# Fitting a nanobody to PP_5221

A surface that mixes greasy and charged side chains poses a chemical problem: a binder must shield the first from water without stranding the second. The target here, UPF0178 protein PP_5221, presented such a surface, with L111 and F112 on the same helix as acidic D104 and basic R105. All structures and binding outcomes below came from computation, and none was measured.

Target sequence: MRVWIDADACPKAAKDLIVKFALKRKFEVVMVAGQAVAKPAFAIVRLIVVPSGMDAADDYIVEHAVPGELVICSDVPLADRLVKKGVAALDPRGREFDERNMGDRLAARNLFTELREQGQVGGGQAAYGEREKQAFANALDRIIARLSKG

Starting nanobody: DVQLVESGGGLVHPGGSLRLSCAASGRTSSLIAFGWFRQAPGKDREFVAAIILIDGDTYYADSVQGRFTISRDNDKNSVYLQMNSLKPEDTAVYYCAAYLADRSTGTGGIITYWGRGTQVTVSS

Predicted starting complex, target first:
């Protein structure tokens, strides 16, 4: 069983948690990035750099991830593509994507984007703190256990 | 089709509080968010607050941040706006909006329904 990370879109704290879980639960981690980045020096962590000019890390992940694997991503369109091929998808805030909620999540993301672009909503991204890390850790633990039993 | 019924408006002195309610009924199965908007006489309707039902995330206009709180009950069919520290410039008709996912295309389309509004007047 492998866990894939869109390394360009994943917070460092979430990546660190994934690596901690991988060492404890003994699963492979595949980081996919658009350019070379530092990776943890562990045999179970691999880095794949996708050539520039392609659509790029996302396409690679969708092409190679298979049912029974997990992808960590925050991009709702990417998650939709993964769920449609039976691949588990989890965002770094601990919210799992599934077929039942994908249409609703996409609509909600589009609404937020529309409101933000029209200047209706102020402020930047919400902080990524201990609550978010704990929620992610809990979700990650549950999903890894589920996929390992399959 | 979705019907929205706002309530809780009224007359209040500056510094006072009001709580608006909006109940949604009808075809609500694809309901994904609620919003509150307001329109003062002679002005365009402006955004006040929104809540995304799937995750509970809330958003506010800068002019009401810290004074107004949007919330929902657990069944997702009712939304509230707690308005504290009210000012004369908050005087407006407040409209509830319900946002539904348009599941017919799979593209994340949105169908919006509006209530008839409830008057809030803040005056000395």

Numbering runs sequentially along each chain rather than following an antibody scheme. Swaps always refer to the binder, and each variant was built on and compared with the incumbent, the best design so far.

## R103T

Binder R103, in CDR3, formed a salt bridge with target D104. Following R103T, the binder was predicted to bind less tightly. The variant could not be placed reliably on the target, but losing that charge pair was a plausible cost.

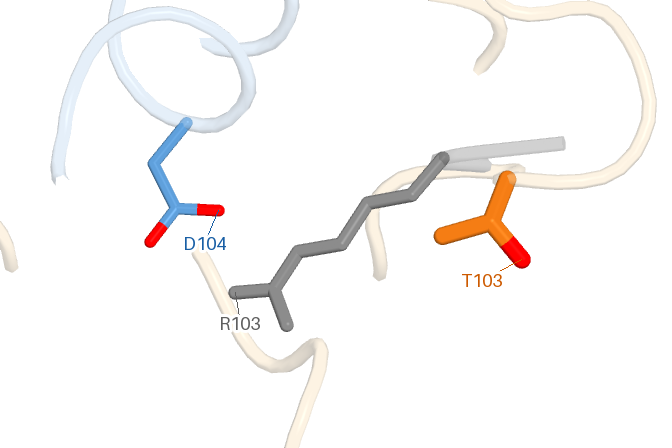
R103T beside target D104, with the old side chain in gray, the new one in orange and the target in blue. Only one of the repeated predictions is pictured each time, with dashes for its possible hydrogen bonds; the text goes by what most predictions agree on, which may be fewer bonds.

## I54Y + R103G + G108E

In CDR2, I54 lay against target R105. In CDR3, R103 paired with target D104, and G108 made a backbone hydrogen bond with target N110. With these swaps, predicted binding went down sharply. No dependable model of the complex emerged, so the cause remained unclear.

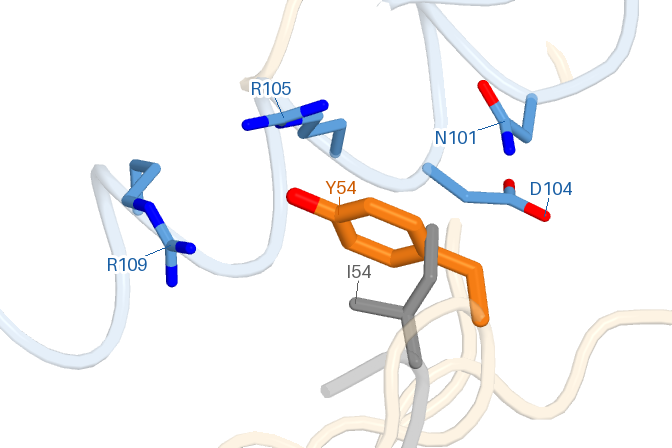
I54Y with target N101, D104, R105 and R109.

## I32Y + R103I + G108I

CDR1 residue I32 rested on target D104, A107 and A108, while R103 and G108 held target D104 and N110, respectively. Computed affinity after these swaps turned out far lower. The binding geometry was again uncertain, although larger side chains at 32 and 108 may have crowded the helix.

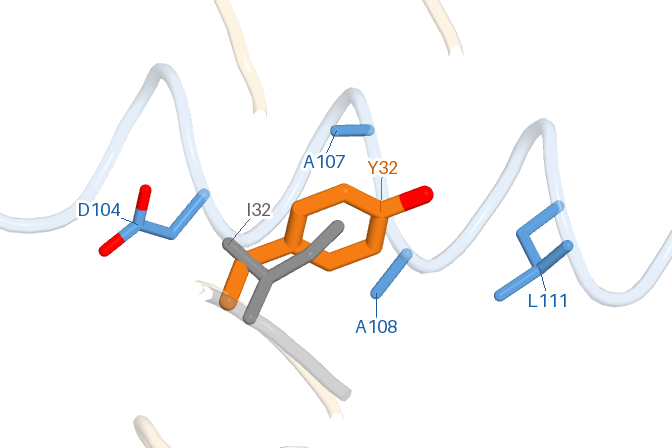
I32Y with target D104, A107, A108 and L111.

## I32V + I52L + D57R

I32 sat against the target helix, CDR2 residue I52 grazed target A108 and L111, and D57 formed a salt bridge with target R95. Placed in the incumbent, these swaps shifted predicted binding unfavorably. Reversing the charge opposite R95 was one suspect, but there was no trustworthy structure to check.

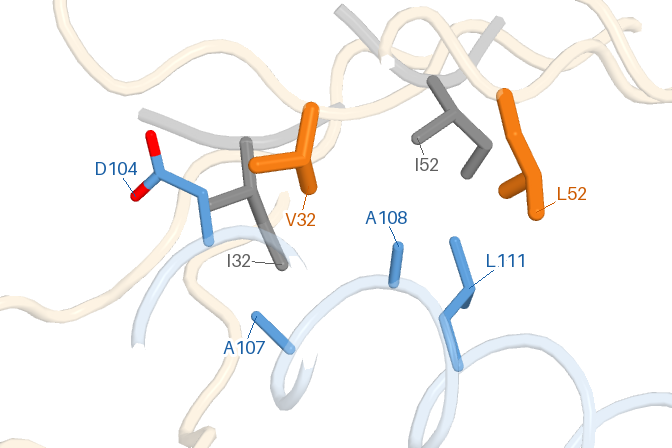
I32V and I52L with target D104, A107, A108 and L111.

## D57Y + R103N + G106R

D57 and R103 formed salt bridges with target R95 and D104, respectively, while G106 in CDR3 only brushed target L106. Bearing these substitutions, the binder was predicted to bind more strongly, and it became the incumbent.

The nanobody shifted on the target. R106 formed salt bridges with target D80 and E99 and lay along K84 and M102, despite sharing K84's positive charge. N103 touched target G103 and hydrogen-bonded to D104, while Y57 hydrogen-bonded to target R93. I54 gained a backbone hydrogen bond to target R95, and D55 lost its salt bridge there. Reaching a new acidic patch may have helped, though this variant could not apportion credit.

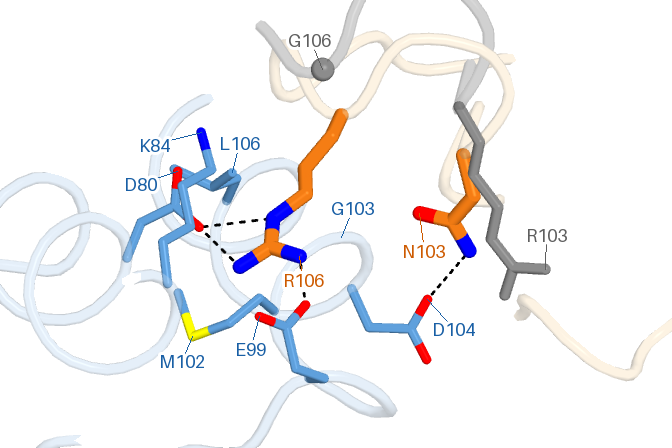
G106R and R103N with target D80, K84, E99, M102, G103 and D104.

## A33G

A33, in CDR1, made only glancing contact with target L111. Following A33G, the binder was expected to bind more tightly, and the swap was kept.

Glycine remained just as peripheral, but I32 now reached target L111, I52 reached L115, and T58 paired its backbone with target G123. Binder I110 lost contact with target A107. Removing a methyl group perhaps let neighboring residues settle closer to the hydrophobic surface.

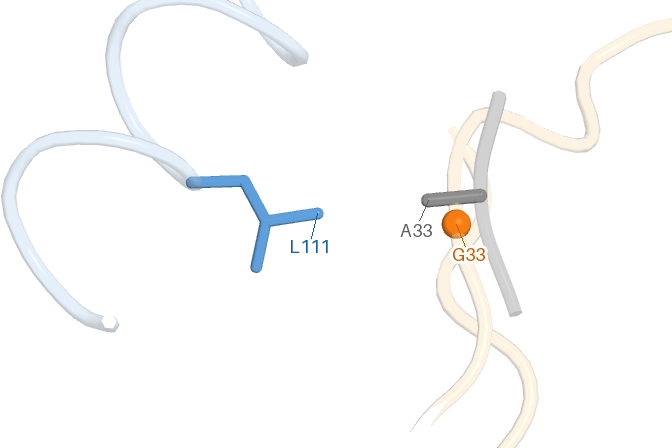
A33G beside target L111.

## F34Y + Y59V + G109N

F34 in CDR1 had no consistent target contact, Y59 in CDR2 covered target F112, L115, R116 and V121, and G109 in CDR3 skimmed target A107. With these swaps, predicted binding went up, and all were carried forward.

V59 nestled against target L115 and G119, while Y34 and N109 stayed marginal. G56 gained a backbone hydrogen bond with target G124, T58 lost its bonds to G123, and I110 regained A107. The smaller valine may have let CDR2 realign along the target's glycine-rich stretch, but its contribution was not isolated.

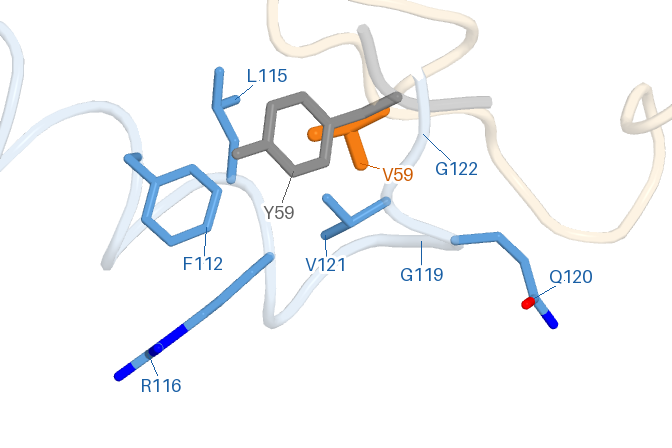
Y59V with target F112, L115, R116, G119 and V121.

## I52N + Y57D + V59P

These CDR2 positions all made packing contacts: I52 with target L111 and F112, Y57 with F112, V121 and G124, and V59 with L115 and G119. Modelled affinity after the swaps turned out much lower.

N52 retained only target F112, P59 moved onto F112 and R116, and D57 formed a salt bridge with R116. Binder I32 also lost target L111. The new charge pair apparently could not repay the lost hydrophobic cover.

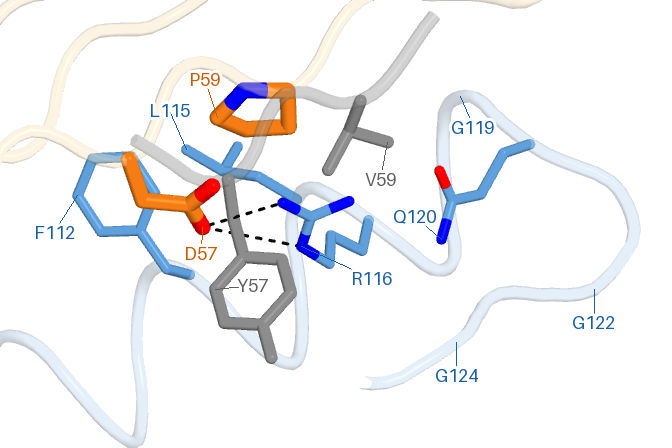
Y57D and V59P with target F112, L115, R116, G119 and G124.

## R106G

R106 bridged to target D80 and E99 and leaned on K84 and M102. Placed in the incumbent, R106G shifted computed binding unfavorably. Glycine merely grazed target L106. Because this swap came alone, it supported the inference that the arginine's salt bridges and packing contributed to the interface.

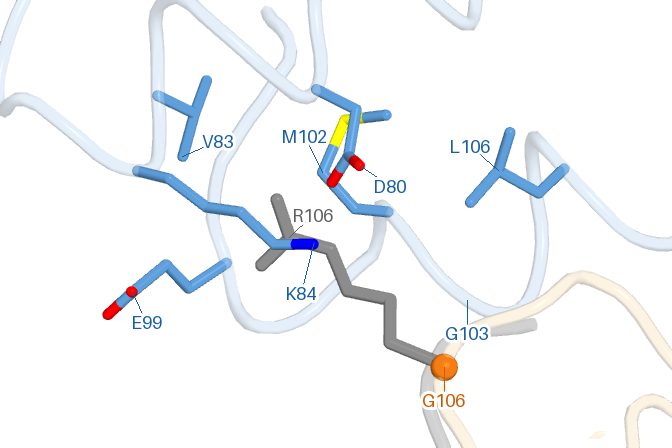
R106G with target D80, K84, E99, M102 and L106.

## I54Q + R106Y + N109V

I54 touched target R105 and made a backbone hydrogen bond with R95, R106 engaged the target's acidic patch, and N109 skimmed target A107. Bearing these substitutions, the binder was predicted to bind less strongly.

Q54 contacted target R105 and A108 but lacked the hydrogen bond, and V109 stayed peripheral. Y106 only brushed target G103 and L106, so the missing salt bridges probably accounted for part of the decline.

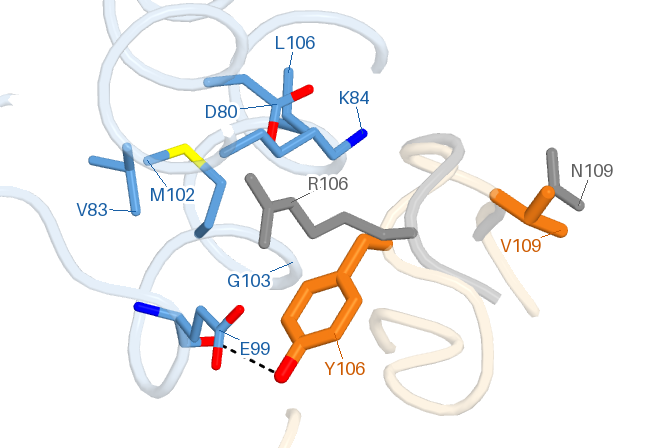
R106Y and N109V with target D80, K84, E99, G103 and L106.

## D55M + Y57P + Y99F

D55 lay loosely near target R95, G124 and Q125, Y57 spanned target F112, V121 and G124, and Y99 in CDR3 rested on target L111. Following these swaps, the binder was expected to bind far less tightly.

F99 kept target L111 and M55 met R93 and R95, but P57 held only F112. The backbone hydrogen bonds from I54 and G56 disappeared. Proline restricts backbone shape and may have distorted CDR2, though it was not tested alone.

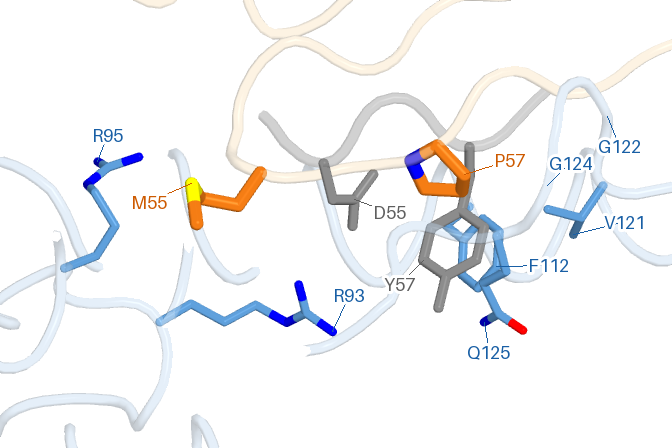
Y57P and D55M with target R93, R95, F112, V121 and G124.

## S29G

S29, in CDR1, had only a faint contact with target D104. With S29G, predicted binding stayed about the same, and the incumbent was retained. Glycine was equally remote, suggesting that the serine hydroxyl contributed little.

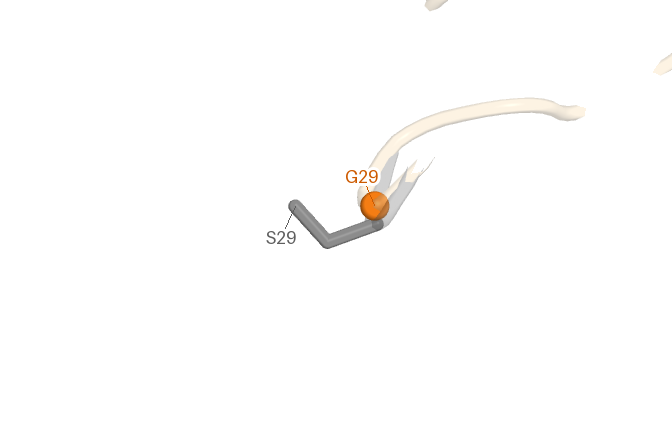
S29G, with no target residue near enough to be drawn.

## S29D + Y57F + R106S

S29 was on the fringe of target D104, Y57 covered target F112, V121 and G124, and R106 paired with target D80 and E99. Computed affinity after these swaps turned out lower.

D29 remained marginal, F57 kept only target F112, and S106 just grazed target L106. Losing the arginine could have explained the result by itself, leaving the value of the tyrosine hydroxyl unsettled.

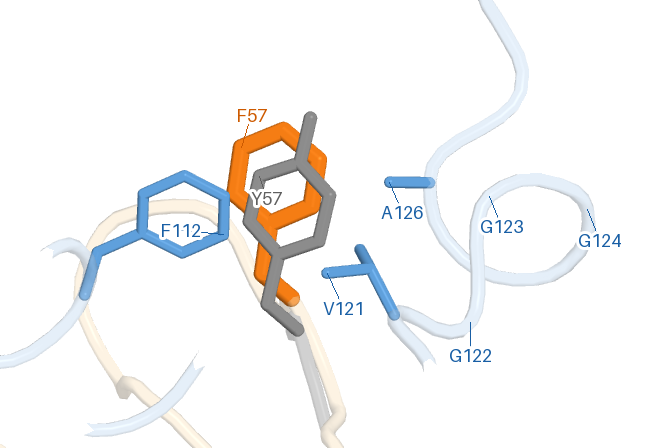
Y57F with target F112, V121 and G122 to G124.

## D55F + T58I + N103R

D55 sat near target R95, T58 paired its backbone with target G122, and N103 touched target G103 and hydrogen-bonded to D104. Placed in the incumbent, these swaps shifted predicted binding very unfavorably.

F55 reached target V76, A108 and R109, I58 kept its backbone bond and touched G124, and R103 restored the salt bridge with D104. However, G56 and Y57 both lost target G124. The bulky phenylalanine may have pulled CDR2 out of alignment, outweighing the added contacts.

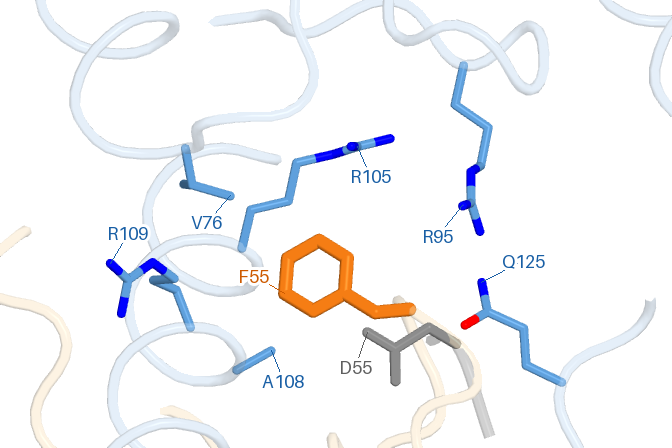
D55F with target V76, R95, A108, R109 and Q125.

## A50L + D55L + Y57D

In CDR2, A50 touched target L115, D55 hovered near target R95, and Y57 lay across target F112, V121 and G124. Bearing these substitutions, the binder was predicted to bind less strongly.

The nanobody moved, with L50 meeting target L111 and F112, L55 meeting R95 and R105, and D57 forming a salt bridge with R95. Both I32 and I52 lost target L111. Once more, a charge pair seemed a poor exchange for hydrophobic packing, although the movement obscured individual effects.

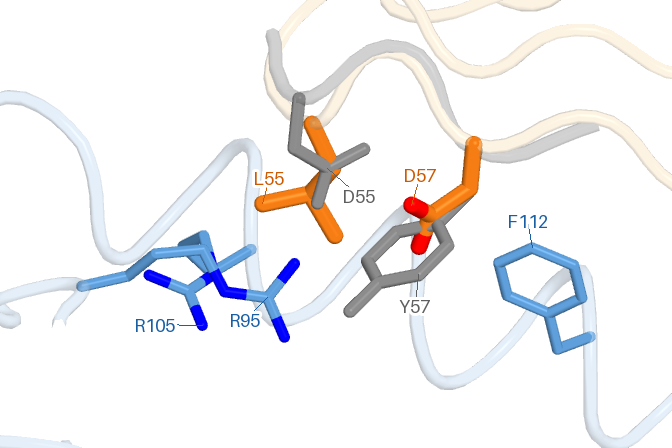
Y57D and D55L with target R95, R105 and F112, with the old binder overlaid on the new pose.

## R106W

R106 joined target D80 and E99 while lying against K84 and M102. Following R106W, the binder was predicted to bind far less tightly.

Tryptophan retained only target M102, and binder I110 lost target A107. Like glycine, tyrosine and serine, it offered no positive charge to the acidic patch. Its rigid bulk may also have disturbed CDR3, which would explain a larger penalty than glycine's.

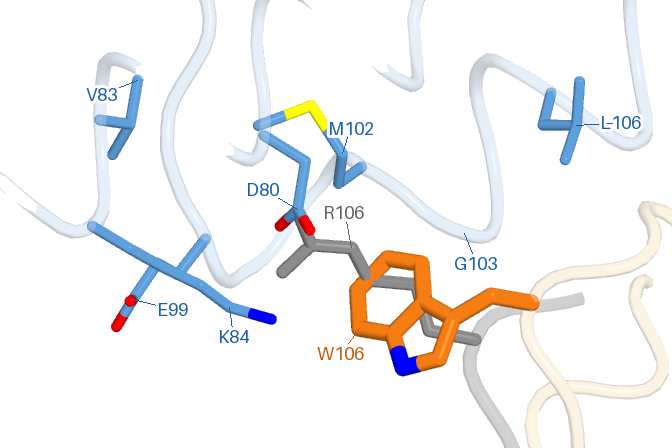
R106W with target D80, K84, E99 and M102.

## What this target wants from a binder

The best design carried A33G + F34Y + D57Y + Y59V + R103N + G106R + G109N. It was predicted to bind far better than the start, although its modelled interface was only moderately certain.

Final nanobody: DVQLVESGGGLVHPGGSLRLSCAASGRTSSLIGYGWFRQAPGKDREFVAAIILIDGYTVYADSVQGRFTISRDNDKNSVYLQMNSLKPEDTAVYYCAAYLADNSTRTGNIITYWGRGTQVTVSS

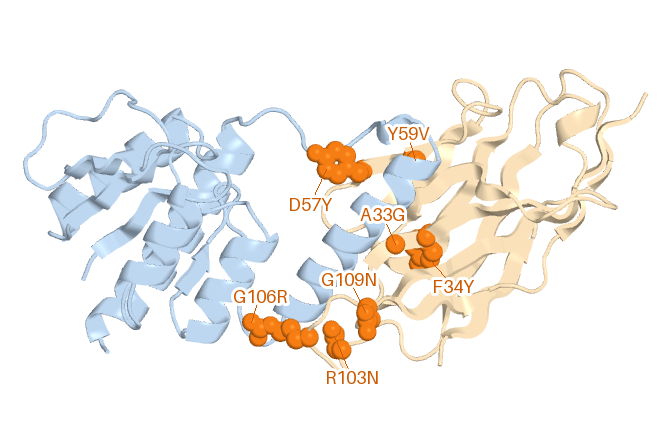
The final complex, with the target in pale blue, the binder in pale orange and side chains that differ from the start as orange spheres.

The predictions favored hydrophobic cover over target L111, F112 and L115, supplied by binder I32, F47, A50, I52, Y57, V59, Y99 and I110. They also favored a CDR2 shape that let G56, T58 and neighboring Y60 pair their backbones with target G124, G122 and Q120. The clearest single-position preferences were glycine over alanine at 33 and a long, positively charged arginine at 106, facing target D80 and E99. At 103, asparagine served as a polar partner for target D104.

The predictions argued against neutral residues at 106, especially tryptophan. More tentatively, because these swaps came in groups, they disfavored aspartate at 57, proline at 57 or 59, bulky hydrophobic residues at 55, and large side chains at 108. New salt bridges did not rescue variants that gave up hydrophobic cover or backbone pairing.